Target, a gamma-glutamylcyclotransferase family protein from Thiomicrorhabdus: MEKNQYLFVYGSLRKRAARHDLIAAYCEYVSEAYLNGKLFEVAGYPGAIESSQPDDRVLGEVYRIVEREKLLAGLDEYEECSENFPLPHEYIRKKLAIDLADGKRIFSWVYIFNRDTSELMPITNGDYLAFLNLQLVDLAE
Starting binder, a nanobody numbered sequentially from its first residue: QVQLVESGGALVQPGGSLRLSCAASGFTIRTYIIRWYRQAPGKEREWVAGMIGVFDTTSYEDSVKGRFTISRDDARNTVYLQMNSLKPEDTAVYYCNVEKRREYWGQGTQVTVSS

The structures and the binding outcomes described here are all computed; nothing has been measured in a laboratory.

### Trial 1: F55L

The starting design is the first reference. Its F55, in CDR2, packs against L22, Y26, K70, L71 and G74 of the target. The edit F55L keeps a greasy side chain but removes the aromatic ring. Is the F55L variant predicted to bind the target more strongly?

No, it is predicted to bind much more weakly, and the reference stays as it is. The model finds no placement for L55 that it trusts, so no new contacts can be read. Leucine probably lacks the broad, flat surface that phenylalanine offers this patch.

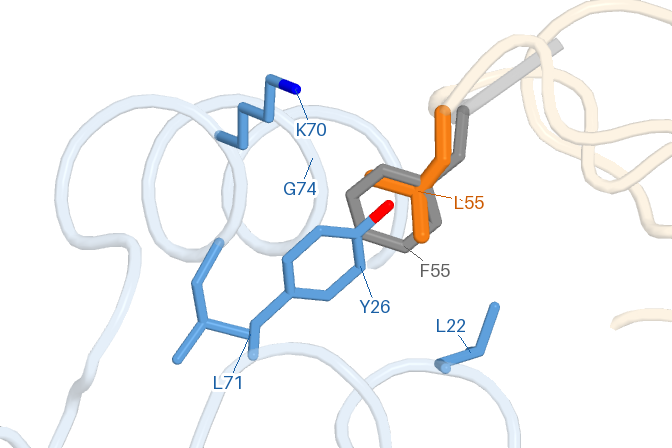
F55L, with the old side chain in gray, the new one in orange and target residues L22, Y26, K70, L71 and G74 in blue. Each close-up shows one of several predicted models, with close polar atoms joined by dashes; a bond that most other predictions lack is treated as absent in the text.

### Trial 2: E99D

E99, in CDR3, packs on the target's R19 and forms a salt bridge with it. The edit E99D keeps the negative charge on a shorter side chain. Relative to the reference, would it be expected to raise or lower binding?

Neither, by prediction: binding stays about the same, and the reference is unchanged. D99 keeps the salt bridge to R19 but loses the packing. The likely reason is that the charge is preserved and little else at this position is at stake in so small a change.

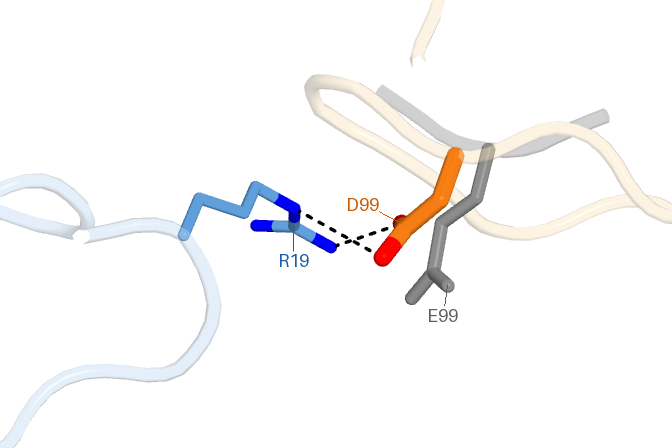
E99D beside the target's R19.

### Trial 3: F55V

Back at CDR2, F55 still covers L22, Y26, K70, L71 and G74 of the target. The edit F55V puts a smaller, branched, nonpolar side chain there. If the reference acquires it, which direction would binding move?

Downward, and by a large margin, the model predicts; the reference stands. V55 has no reliably modelled contacts. Valine is greasy, but it is probably too small to replace the ring.

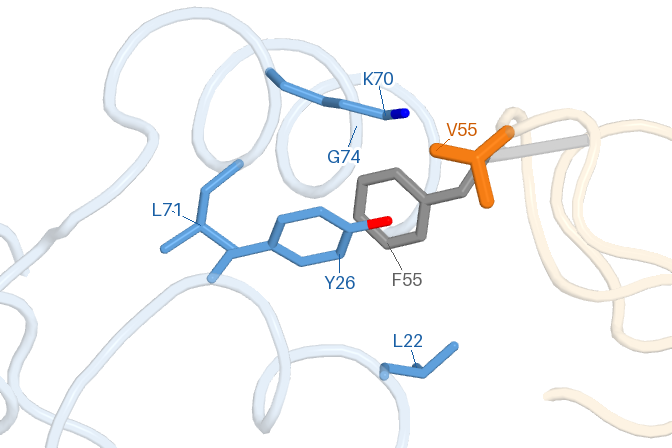
F55V laid onto the reference pose, with target residues L22, Y26, K70, L71 and G74.

### Trial 4: F55N

The same binder residue, with the same five target neighbors, now becomes asparagine, which is polar and has no ring. Does the F55N variant look like a stronger binder?

No, the prediction is for much weaker binding, and the reference does not change. Again the model cannot settle on a pose for the new residue. Asparagine gives up both the size and the nonpolar character of phenylalanine, which is likely costly against a patch that includes L22 and L71.

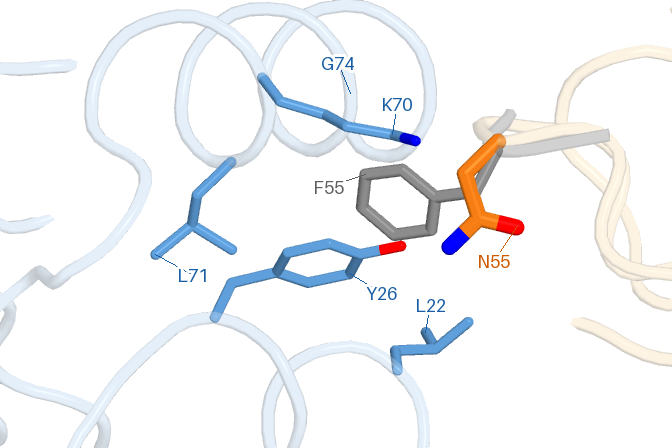
F55N laid onto the reference pose, with target residues L22, Y26, K70, L71 and G74.

### Trial 5: I33F

I33, in CDR1, packs on the target's R19 alone. The edit I33F swaps a branched aliphatic side chain for a larger aromatic one. Would it be expected to raise or lower binding?

Raise it, according to the prediction, and I33F is carried forward into the reference. F33 packs on R19 and also reaches D21 and L22 of the target. Elsewhere, the binder's T31 loses its packing on E77, and R101 loses its packing on Y91. The larger ring probably gains more at its own site than these losses cost.

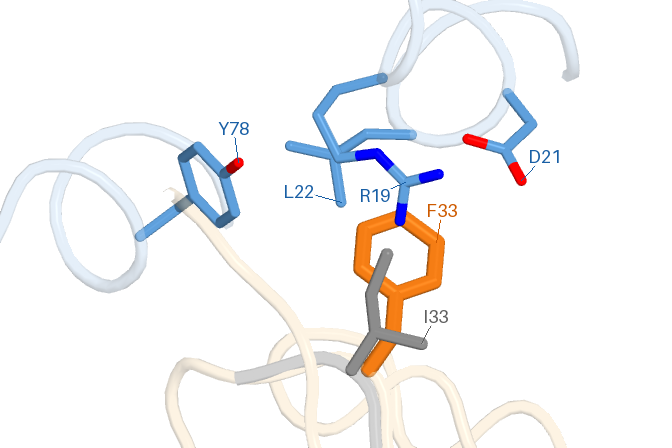
I33F with target residues R19, D21, L22 and Y78.

### Trial 6: R30Y

R30, also in CDR1, makes a salt bridge with the target's E77. The edit R30Y trades the positive charge for an aromatic ring with a hydroxyl group. Which direction would binding move?

Upward, most likely, on the model's reckoning, so the reference now carries I33F + R30Y. Y30 forms a hydrogen bond to E77 and packs on it, while the neighboring T31 gains a hydrogen bond to the target's E80. Tyrosine can pair polar contact with packing, which may more than repay the lost charge.

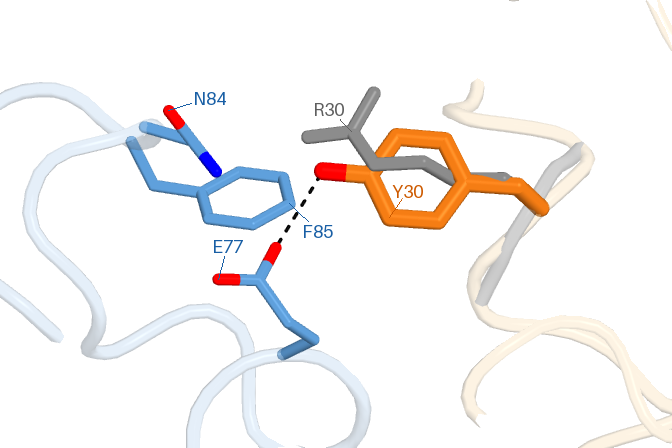
R30Y with target residues E77, N84 and F85.

### Trial 7: V54T

V54, in CDR2, packs on G74, E77 and Y78 of the target. The edit V54T keeps nearly the same size and shape but adds a hydroxyl group. Is the variant predicted to bind more strongly?

No, it is predicted to bind far more weakly, and the reference stays put. Yet T54 packs on the same three target residues, so the contacts do not explain the drop. The added polarity is one possible cause.

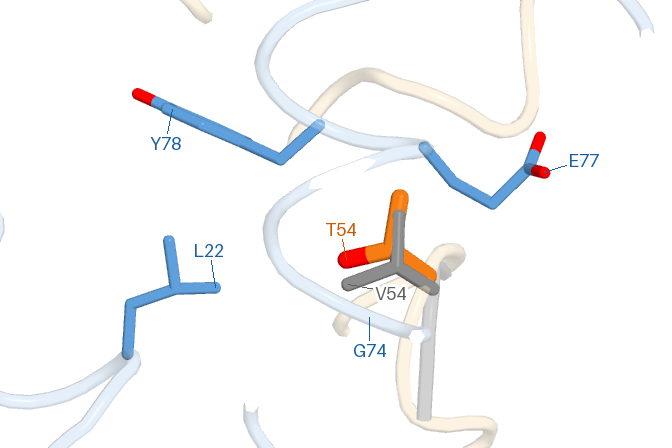
V54T with target residues L22, G74, E77 and Y78.

### Trial 8: F33Y

The F33 brought in earlier packs on the target's R19, D21 and L22. The edit F33Y keeps the ring and adds a hydroxyl group. Relative to the reference, does expected binding rise or fall?

Neither; predicted binding is about level, and F33 stays in the reference. Y33 keeps all the packing and adds hydrogen bonds to D21 and to the backbone of L22. Those extra bonds bring no visible gain, perhaps because the hydroxyl group gives up contact with water to make them.

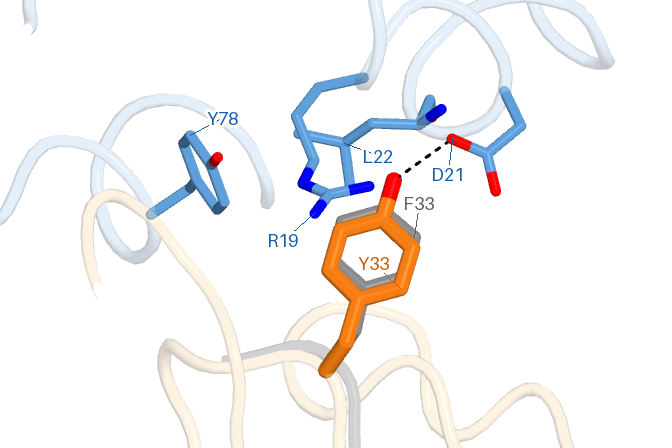
F33Y with target residues R19, D21, L22 and Y78.

### Trial 9: T31K

T31, in CDR1, hydrogen-bonds to the target's E80 and packs on F85. The edit T31K places a long, positively charged side chain near acidic target residues. Which way would binding go?

Downward, and steeply, by the model's estimate; the reference keeps T31. No trustworthy contacts emerge for K31. Opposite charges nearby might seem inviting, but the long side chain is probably too bulky for a spot that threonine fills.

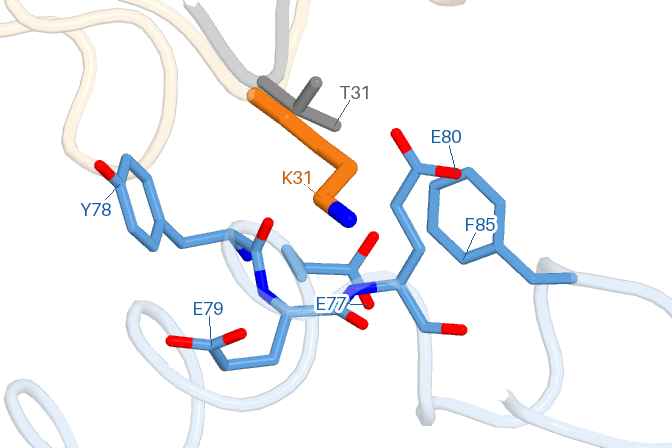
T31K laid onto the reference pose, with target residues E77, Y78, E79, E80 and F85.

### Trial 10: V54D

V54 still packs on the target's G74, E77 and Y78. The edit V54D replaces its nonpolar side chain with a negatively charged one. Would this variant be a stronger binder?

No, much weaker binding is predicted, and V54 remains. The model offers no dependable position for D54. A negative charge close to the target's E77 is likely unfavorable, and the nonpolar surface of valine is gone as well.

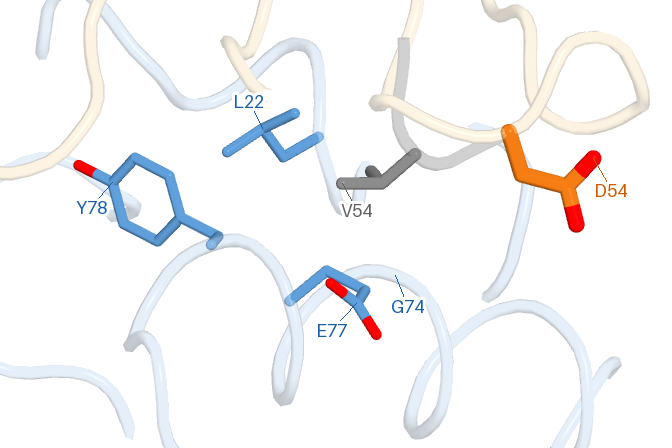
V54D with target residues L22, G74, E77 and Y78.

### Trial 11: F55R

F55 continues to pack on L22, Y26, K70, L71 and G74. The edit F55R brings a side chain that is long enough to reach far but carries a positive charge. Should binding be expected to rise or fall?

Fall, and heavily, in the prediction; the reference is untouched. Where R55 would sit remains unresolved. Length alone does not seem to replace an aromatic ring here, and a positive charge near the target's K70 probably does not help.

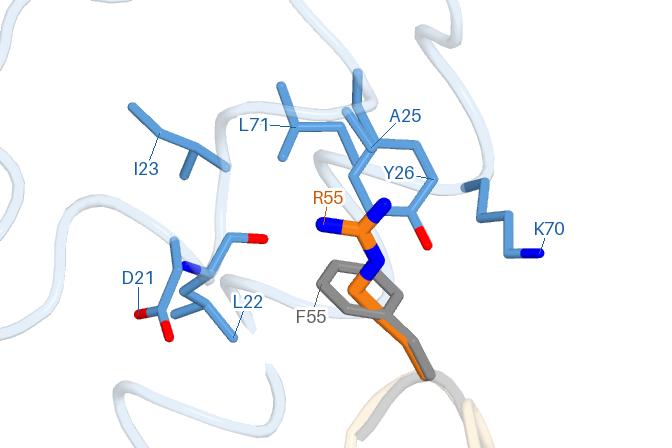
F55R laid onto the reference pose, with target residues D21, L22, I23, A25, Y26, K70 and L71.

### Trial 12: V54R

The edit V54R gives position 54 a positive charge, where valine packs on G74, E77 and Y78 of the target. With E77 so close, which direction would binding move?

Downward again, with a large predicted loss, and V54 is kept. The computed pose is too uncertain to show what R54 touches. Any attraction to E77 apparently fails to make up for replacing a compact, nonpolar side chain with a long, charged one.

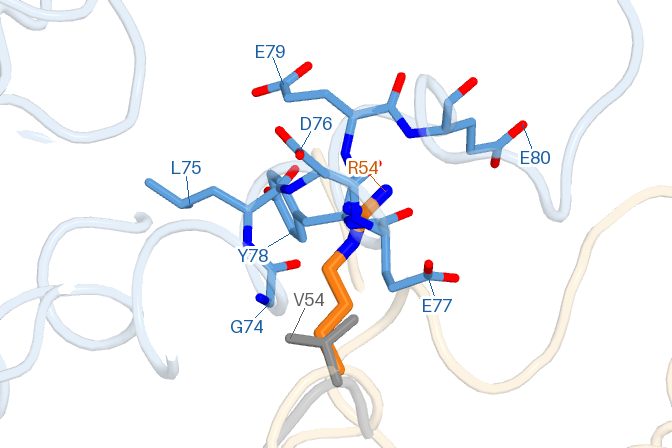
V54R laid onto the reference pose, with target residues G74, L75, D76, E77, Y78, E79 and E80.

### Trial 13: E99I

E99 packs on the target's R19 and forms a salt bridge with it. The edit E99I removes the charge and puts a branched, nonpolar side chain in its place. Is the variant predicted to bind more strongly?

Yes, stronger binding is predicted, and the reference becomes I33F + R30Y + E99I. I99 still packs on R19, without the salt bridge, and T31 regains its packing on the target's E77. The salt bridge seems dispensable, and isoleucine's nonpolar surface may suit this site better.

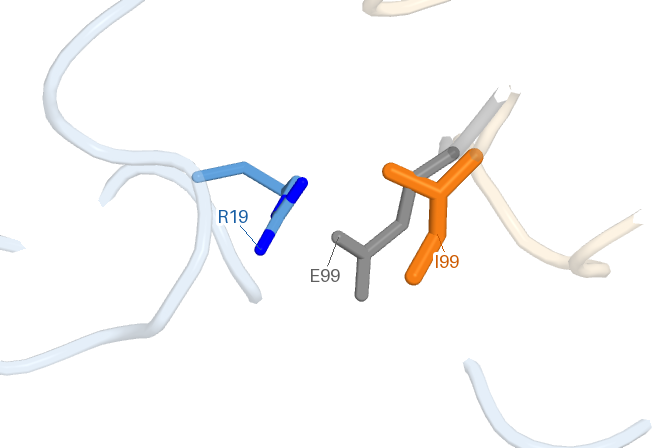
E99I beside the target's R19.

### Trial 14: T31R

T31 now packs on E77 and F85 of the target and hydrogen-bonds to E80. The edit T31R introduces a large, positively charged side chain. Relative to the reference, would it raise or lower binding?

Lower it, by a wide margin, the model suggests; T31 stays. As with lysine, the arginine variant yields no pose worth reading in detail. Bulk is again the likely problem, despite the acidic neighbors.

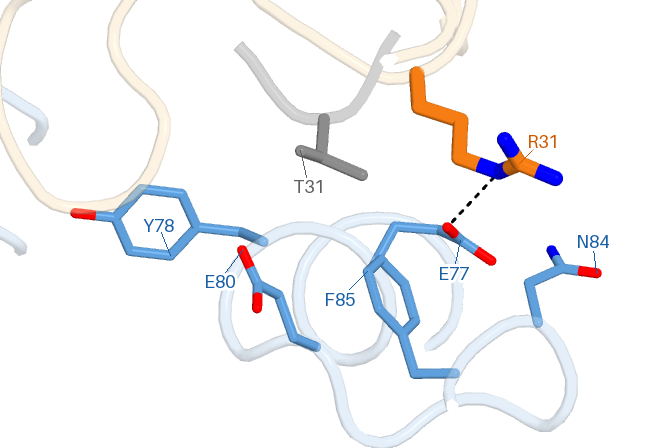
T31R with target residues E77, Y78, E80, N84 and F85.

### Trial 15: F33N

In the current reference, F33 packs on R19, D21, L22 and Y78 of the target. The edit F33N swaps the ring for a small polar side chain. Where would binding go?

Sharply downward, by prediction, so F33 is retained. N33 hydrogen-bonds to R19 and D21 but no longer packs on any of the four. T31 loses its packing on E77, and the binder's R35 is no longer close to the like-charged R19. Hydrogen bonds probably cannot stand in for the ring's nonpolar surface.

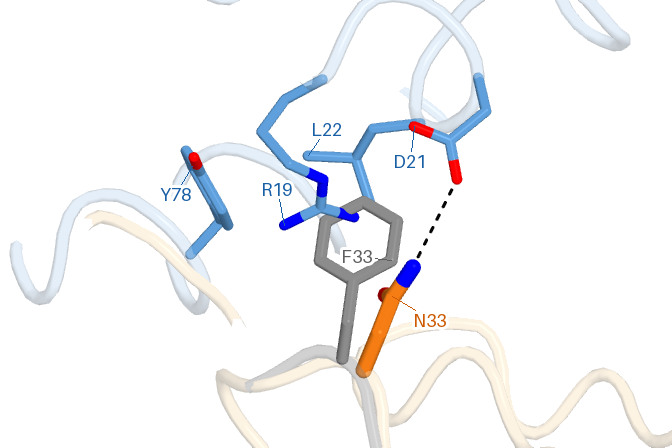
F33N with target residues R19, D21, L22 and Y78.

### Trial 16: R101N

R101, in CDR3, packs on the target's Y45 and makes salt bridges with E79 and E90. The edit R101N leaves a shorter, uncharged side chain. Does the variant look like a stronger binder?

No, weaker binding is predicted, and R101 stays. N101 still packs on Y45, but both salt bridges are gone. Losing a positive charge that faces two acidic residues is the likely cause.

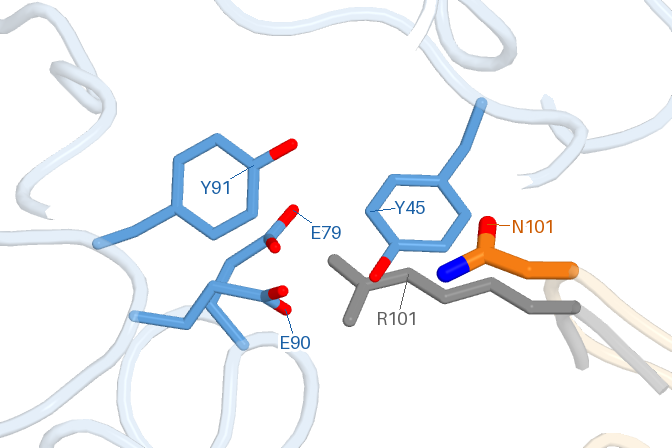
R101N with target residues Y45, E79, E90 and Y91.

### What this target wants from a binder

The best design overall is the starting nanobody with I33F + R30Y + E99I, and its predicted binding is far stronger than the starting design's.

Final design: QVQLVESGGALVQPGGSLRLSCAASGFTIYTYFIRWYRQAPGKEREWVAGMIGVFDTTSYEDSVKGRFTISRDDARNTVYLQMNSLKPEDTAVYYCNVIKRREYWGQGTQVTVSS

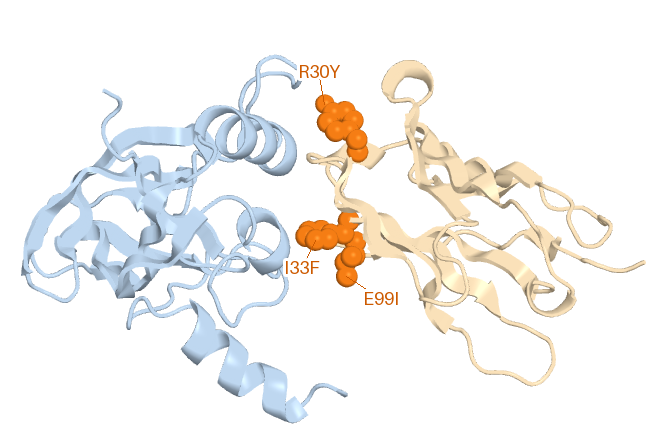
The whole final complex, with the target in pale blue, the binder in pale orange and the changed side chains as orange spheres.

The predictions favor a large aromatic side chain at position 55, set against L22, Y26, K70, L71 and G74 of the target; leucine, valine, asparagine and arginine all fare far worse. Position 33 also favors an aromatic ring, beside R19, D21 and L22. Phenylalanine and tyrosine look equivalent there, while asparagine does not suffice.

Position 54 favors valine, and even the near-twin threonine is heavily penalized, for reasons the contacts leave open. Position 31 favors a small side chain such as threonine; lysine and arginine are best avoided, even with acidic target residues nearby.

At position 30, tyrosine is preferred to arginine beside E77. At position 99, isoleucine is preferred to an acid, so the salt bridge to R19 looks expendable. Position 101 is different: arginine's positive charge, facing E79 and E90, appears worth keeping. K100 also contacts Y78 and E80 in the model, but no edit tests it, so its importance remains open.